A histidine, one of three gathered along the target's helices, gave this site its distinctive polar centre, with aromatic side chains and a short stretch of strand nearby. The target was the damage-inducible protein DinB from Bacteroidota, possibly a single domain of it, and the binder was a helical minibinder of 68 residues. Every structure here was computed, and every verdict on binding came from assessing those models, with nothing measured.

Target sequence: MSLKQGFLIELERETENTRRIVSRLKDEHLDWRPHVKSMTAGELAAHVVELHNWVHKALGQSVFDFKKHYTPFKPTNMNEISEVLEQGYAKNVEMINSLTDEDWSSMWTLCAGDHVIAEMPKVGAMRFIIQNHLIHHRGQLSLYLRLLDIPVPGIYGPSADDLSNG

Starting binder: QKTSEEKAYDLLDQILDAIENDGADEEEAEEMIEEFMEETDLDSTMLEMLDMIMMLARLALFNKKLKQ

Structure prediction before any mutation:
């Protein structure tokens, strides 16, 4: 199995997992936060979706300048969040299909202007900068659903809401 | 007057300079972010940016360690 094939399988499954969680939120939840120092549910959902989209925004080039290429995603409703997730998924599929095994092994530089922050193979960026980061925040979003009394979908295993429904 | 985004980029520069030039570690980077949070009215853009800034600071520290 090539890196391309493995990443396409992961992308499909992780995007589906994000879709199931994000789809549980409604516009009335967007401004709710569990604490003054925490993101709102809308901000956190947008952040998860934005991190998914680093696949197509960041991996097509050897240098990613955070000051030039990063723009926070600021949606005003859940339909916008869902649309960006799905449109981003299509672009992410195209990006992964365009990258050879050699491309995945090639060096990628993360900088902020004149500051070189990190250098790693693109496969490392895909793993540590993008996927692990979004999954961490998606785990937080599952907790937000519980705190809001919204049924939590099972992701890697069943949730209490799945088991109680039988 | 600076926007929330411009203030966040200034903080990032300050943290990266401290790591590169003053030997700042992870705890010192966290303290710089905490001080910024106390001195600045937080909005949604700022909290997302601060999450990214701390990730970038940790990557810079890790990368510096690898080059030694």
């Amino acid at each position: 199995m090539s890196l391309k094939q493995g990443f396409l399988i992961e992308l499909e499954r992780e995007t589906e997992n994000t879709r199931r969680i994000v789809s549980r939120l409604k516009d009335e939840h967007l401004d709710w936060r569990p604490h003054v120092k925490s993101m709102t549910a809308g901000e956190l959902a947008a952040h998860v979706v934005e991190l998914h989209n680093w696949v197509h925004k960041a991996l097509g080039q050897s240098v990613f300048d955070f000051k030039k290429h990063y723009t926070p995603f600021k949606p005003t409703n859940m339909n916008e969040i869902s649309e960006v997730l799905e449109q981003g998924y299509a672009k992410n599929v195209e990006m992964i299909n365009s990258l050879t095994d050699e491309d995945w092994s090639s060096m990628w530089t993360l900088c902020a202007g004149d500051h070189v922050i990190a250098e790693m193979p693109k496969v490392g960026a895909m793993r540590f900068i993008i996927q692990n980061h979004l999954i961490h925040h998606r785990g937080q979003l599952s907790l937000y659903l519980r705190l809001l009394d919204i049924p939590v979908p099972g992701i890697y295993g069943p949730s209490a809401d799945d088991l109680s429904n039988g | 007057q600076k926007t929330s985004e411009e203030k966040a980029y200034d903080l990032l520069d300050q943290i990266l300079d401290a790591i590169e030039n003053d030997g700042a570690d992870e705890e010192e980077a966290e303290e710089m972010i905490e001080e910024f949070m106390e001195e600045t009215d937080l909005d949604s853009t700022m909290l997302e940016m601060l999450d990214m800034i701390m990730m970038l600071a940790r990557l810079a520290l890790f990368n510096k360690k690898l080059k030694q």

In the starting model, the binder's third helix placed Asp51 within hydrogen-bonding reach of the target's His47, His133 and His137, and set Met52 against His47, Trp54, Phe66 and Tyr70. Its first helix ran past the target's Phe66, Lys67 and His115. Each trial mutated the incumbent, the best binder so far, and was compared with it.

Trial 1 made S44D, in the loop before the third helix, and predicted binding was essentially unchanged. Ser44 had hydrogen-bonded to the target's Glu43. Aspartate kept touching that residue but replaced the bond with a close approach of like charges. A new contact between binder Leu47 and target Lys37 may have offset the cost. The starting design remained the incumbent.

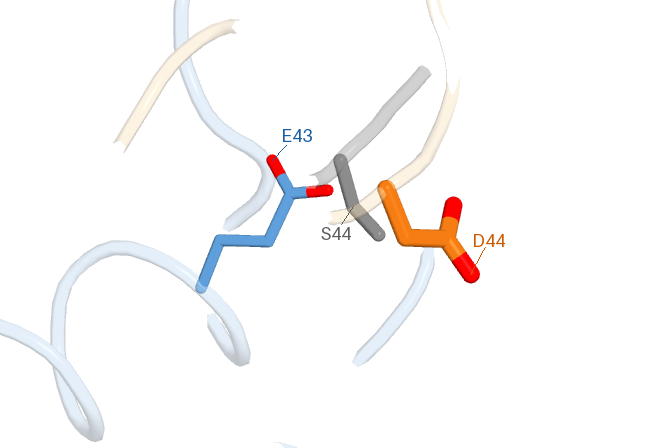
S44D beside the target's Glu43, with the old side chain in gray, the new one in orange and target residues in blue. These views use one predicted model apiece and draw its polar contacts as dashes; only those that persist from model to model count as bonds in the text.

Trial 2, E48Q in the third helix, gave a predicted gain. Glu48 had hydrogen-bonded to the target's His47 and Tyr70. Gln48 gave up those bonds, still rested on His47, and bonded to the backbone of target Phe73. An amide can donate a hydrogen bond where a carboxylate cannot, and it brings no charge near the target's Glu43 and Glu50, which plausibly explained the result. Although binder Thr45 lost its bond to target Lys74, this design became the incumbent.

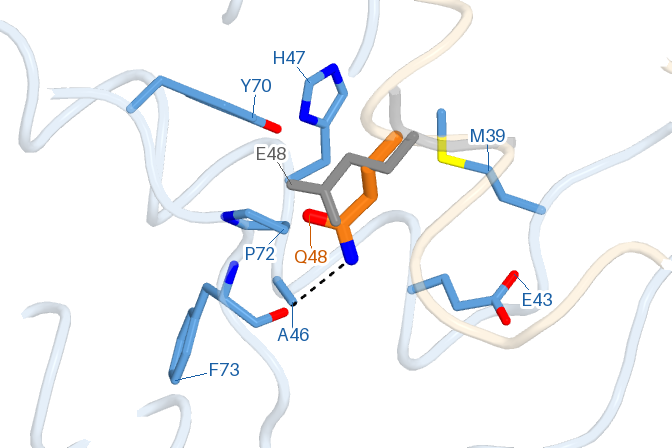
E48Q among target residues including Glu43, His47, Tyr70 and Phe73.

In trial 3, L56A left the prediction about where it was. Leu56, in the third helix, had filled space between the target's Phe66, Leu110 and Ile117, and alanine lost only Leu110. Meanwhile binder Tyr9 gained a hydrogen bond to the backbone of Phe66. Either the leucine's extra reach mattered little or small adjustments compensated, and the mutation was not kept.

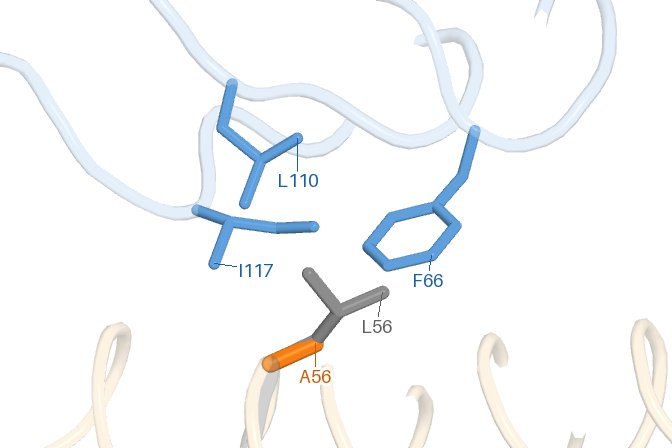
L56A with the target's Phe66, Leu110 and Ile117.

E20Y, in trial 4, was disfavored by the calculation. From the first helix, Glu20 had both leaned on and hydrogen-bonded to the target's His115. Tyrosine traded this for a bond to the backbone of neighbouring Val116. The carboxylate's pairing with histidine seemed to be worth more than what the bulky ring offered, so Glu20 stayed.

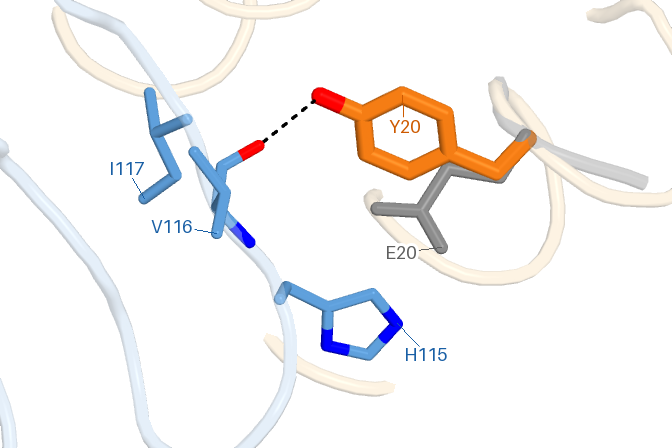
E20Y next to the target's His115, Val116 and Ile117.

Trial 5 introduced Q48M, and the binder was predicted to bind more weakly. Methionine only grazed the surrounding target residues, losing the glutamine's close fit on His47 and its bond to the Phe73 backbone. The two side chains are similar in length, so the missing polar tip was the likely cause. The incumbent kept Gln48.

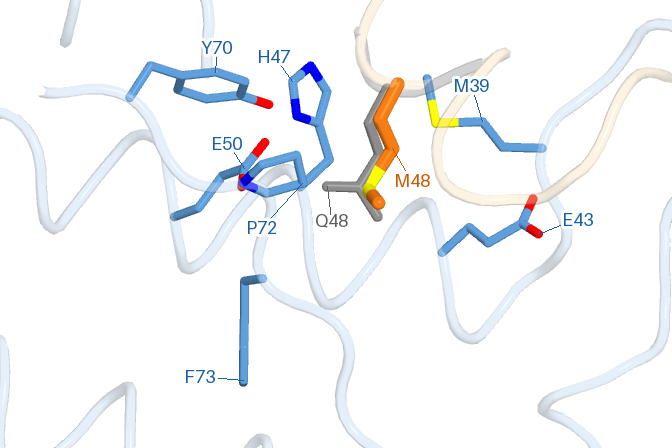
Q48M with nearby target residues, including His47, Pro72 and Phe73.

For Y9L, in trial 6, the calculation showed no clear preference. Tyr9, in the first helix, had lain against the target's Phe66 and Lys67. Leucine retained only Phe66, which binder Met49 now touched as well. An aromatic ring was apparently not essential here, but with no advantage the mutation was set aside.

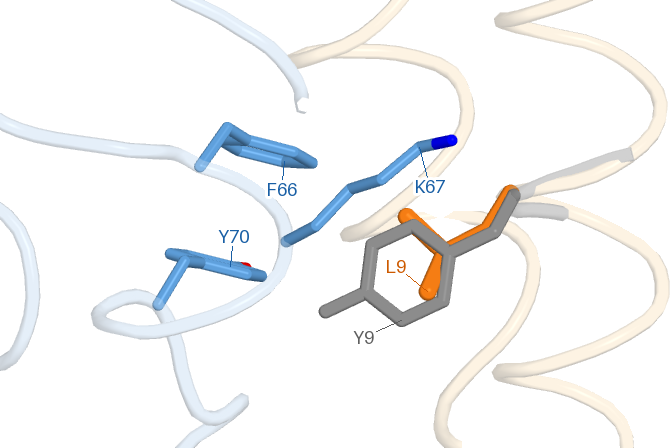
Y9L near the target's Phe66, Lys67 and Tyr70.

Trial 7 tested D43L in the binder's loop and returned a predicted loss. Both aspartate and leucine made only glancing contact with the target's Glu43, and the neighbouring binder residues actually gained hydrogen bonds, so the contacts did not explain the result. An exposed leucine may simply have suited the loop less well than aspartate, which often stabilizes the start of a helix. Asp43 was retained.

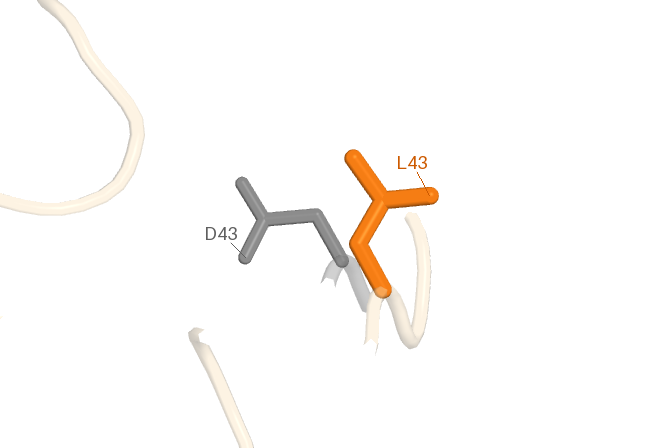
D43L, with no target residue close enough to be drawn.

With M46I, in trial 8, the design was predicted to bind more tightly. Neither side chain, at this position early in the third helix, made lasting contact with the target. Any benefit was presumably indirect, perhaps through the binder's own packing, though the contacts gave no evidence for that. The new incumbent carried E48Q/M46I.

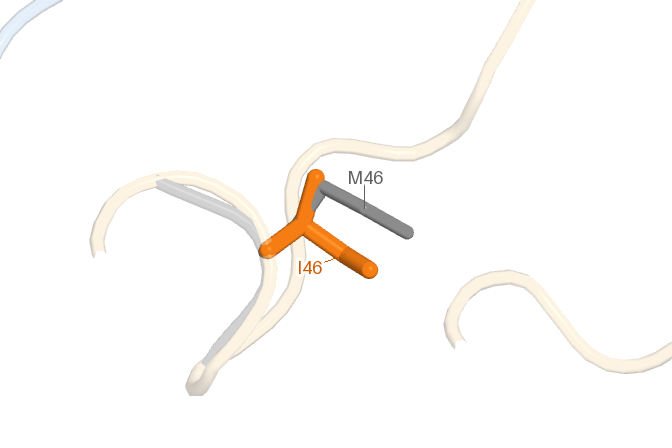
M46I, with no target residue near enough to appear.

Y9F followed in trial 9 and brought a predicted loss. Phenylalanine lay against the target's Phe66 and Lys67 just as tyrosine had. It was tempting to blame the missing hydroxyl, but leucine also lacked one and had been tolerated on the previous incumbent. The difference went unexplained, and Tyr9 remained.

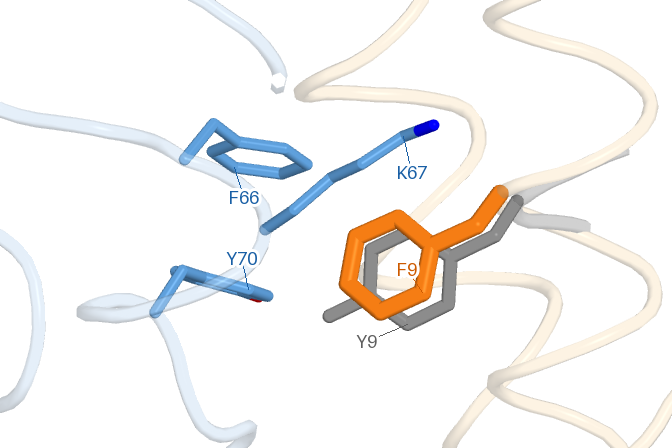
Y9F alongside the target's Phe66, Lys67 and Tyr70.

Trial 10 combined L42V/M52F, a pair that the calculation disfavored. In the binder's loop, Leu42 had brushed the target's Val36, whereas valine had no steady partner. Phe52 met the same target residues as Met52: His47, Leu51, Trp54, Phe66, Tyr70 and His133. A rigid ring might have fitted that pocket less comfortably than flexible methionine, but neither mutation was tried alone, so neither could be assigned the blame. Both were dropped.

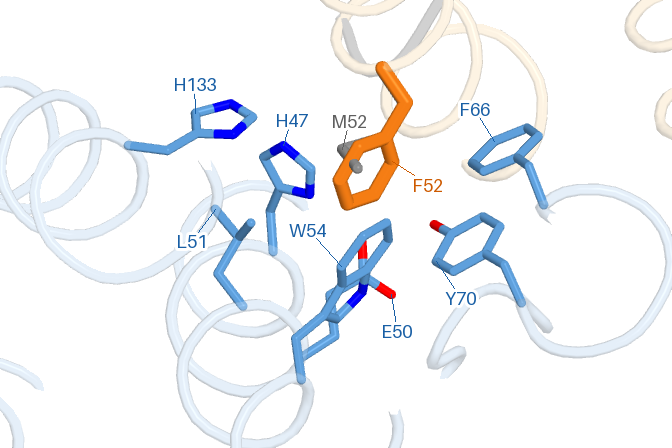
M52F surrounded by target residues including His47, Trp54, Phe66, Tyr70 and His133.

Trial 11 returned to Q48M, now with Ile46 present, and weaker binding was again predicted. This time methionine did settle against the target's His47, yet it could not replace the bond to the Phe73 backbone. That strengthened the inference that packing alone was insufficient at this position, and the incumbent stood.

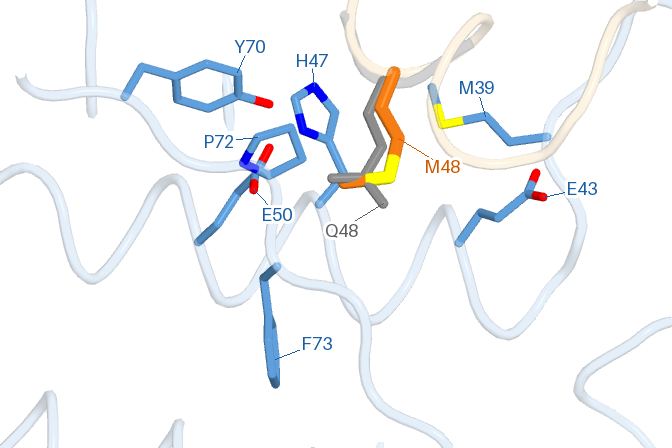
Q48M in the Ile46 design, with target residues including His47, Tyr70 and Phe73.

A predicted loss came from L47V in trial 12. Leu47, in the third helix, had stretched along the target loop formed by Lys37, Ser38 and Met39. The shorter valine touched Met39 and Glu43 instead, while binder Gln48 and Asp51 lost packing against target His47 and His137, respectively. Reduced reach, and perhaps valine's poorer fit in helices, seemed to unsettle the centre of the interface. The mutation was discarded.

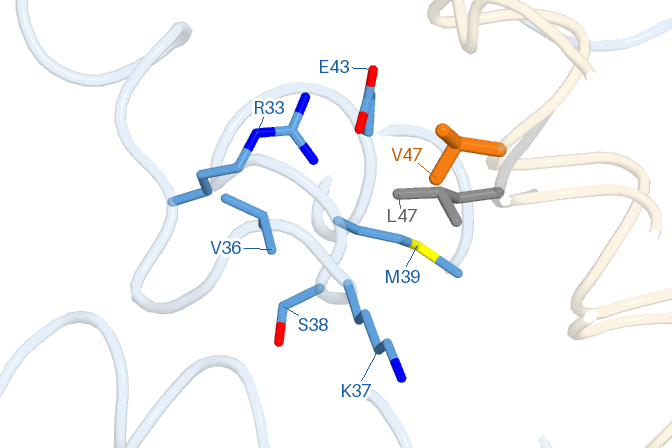
L47V beside target residues including Lys37, Ser38, Met39 and Glu43.

Trial 13 tried L47K at the same position, and it too was disfavored by the calculation. Lysine formed a salt bridge with the target's Glu43, but it approached the positively charged Arg33 and gave up leucine's packing on the loop. Together with the valine result, this suggested a need for a nonpolar side chain long enough to cover that loop. Leu47 stayed.

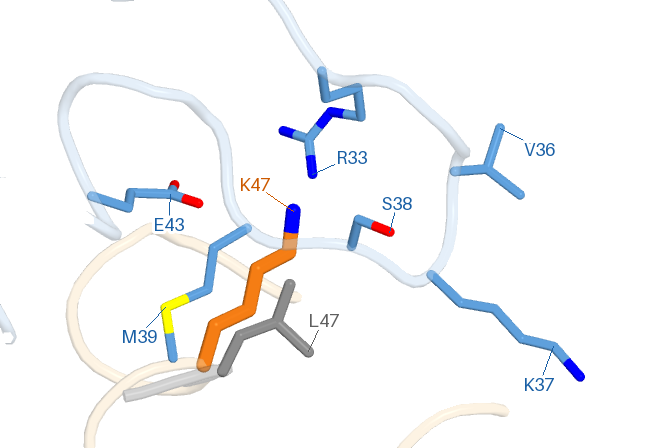
L47K with target residues including Arg33, Met39 and Glu43.

Trial 14 paired T45G/N63R and produced a large predicted gain. Thr45, in the binder's loop, had rested on the target's Pro72 and Lys74, which glycine scarcely touched, while binder Glu5 and Ser44 moved into contact with them. Near the far end of the third helix, Asn63 had touched target Ala118. Arg63 instead lay along Val116 and made a salt bridge with Glu119. Arginine's length and charge suited that strand, and glycine may have let the loop settle differently, but their contributions could not be separated. Both joined the incumbent.

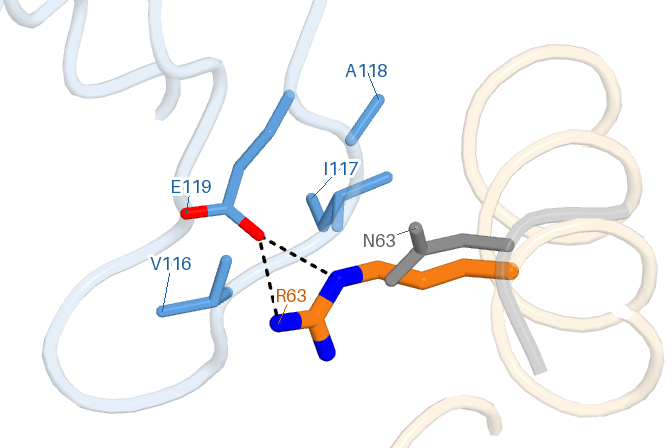
N63R against the target's Val116, Ile117, Ala118 and Glu119.

D13E, in trial 15, made no appreciable difference to predicted binding. Asp13, in the first helix, had formed a salt bridge with the target's Lys67. The longer glutamate preserved it and added a hydrogen bond to His115. That histidine already had partners in binder Asp17 and Glu20, which may be why another added little. The incumbent kept Asp13.

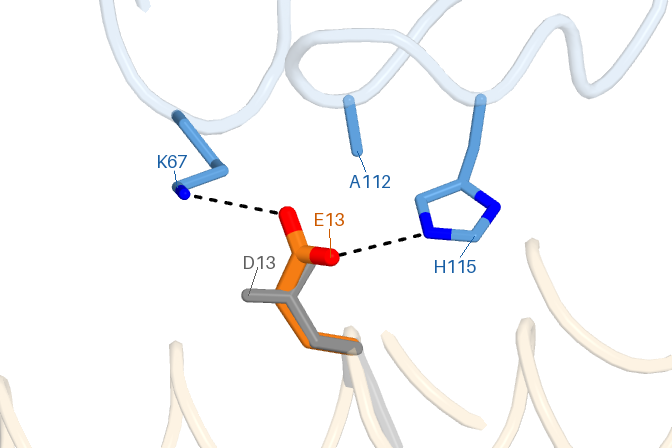
D13E near the target's Lys67, Ala112 and His115.

Trial 16 restored the original glutamate with Q48E, and the result was predicted to bind more weakly. Glu48 still touched the target's Met39, Glu43 and His47, but it lost Pro72 and the Phe73 backbone bond and put negative charge close to Glu43. Binder Glu5, Leu12 and Ser44 also lost contacts. This agreed with trial 2 in pointing to a neutral amide, and Gln48 was kept.

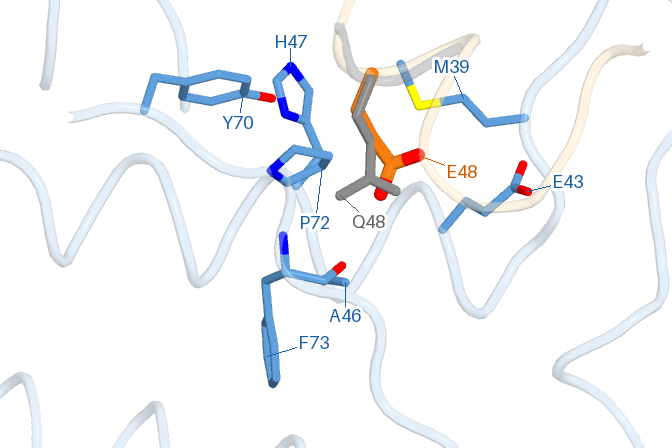
Q48E among target residues including Met39, Glu43, His47 and Phe73.

The best design overall was the incumbent from trial 14, carrying T45G/M46I/E48Q/N63R. It showed a large predicted gain over the start, and its interface was modelled with confidence.

Final binder: QKTSEEKAYDLLDQILDAIENDGADEEEAEEMIEEFMEETDLDSGILQMLDMIMMLARLALFRKKLKQ

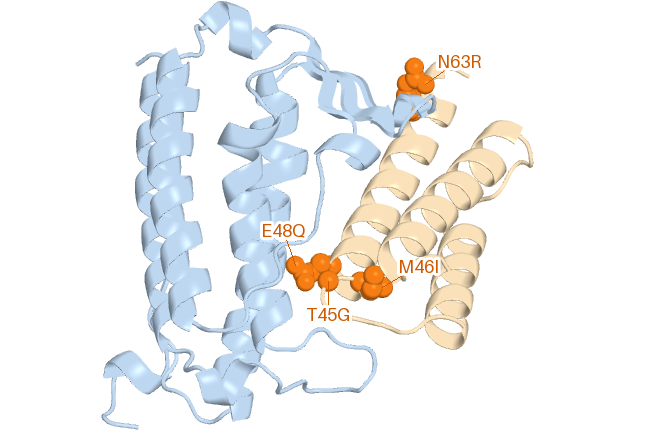
The final complex, with the target in pale blue, the binder in pale orange and the side chains that differ from the start as orange spheres.

The predictions favored a binder whose third helix mixed well-placed polar groups with nonpolar packing. The clearest preferences were for a neutral hydrogen-bond donor, Gln48, at the target's Phe73 backbone, and for a long nonpolar side chain, Leu47, against target Met39. Binder Asp51 bonded to the three central histidines, Met52 filled the aromatic pocket, and Met55 and Leu59 covered target Ile129, although none of these was varied alone. On the first helix, the calculation favored keeping Glu20 at target His115 and Tyr9 at Phe66, while either acid served at position 13 opposite target Lys67. Gly45 and Arg63, the latter reaching target Glu119, were favored as a pair, and Ile46 was favored without touching the target.

The substitutions to avoid, by these predictions, were glutamate or methionine at binder position 48, valine or lysine at 47, tyrosine at 20, phenylalanine at 9, leucine at 43, and the L42V/M52F combination. A new hydrogen bond or salt bridge was not enough to earn a predicted gain, especially when it displaced an interaction that already suited the target.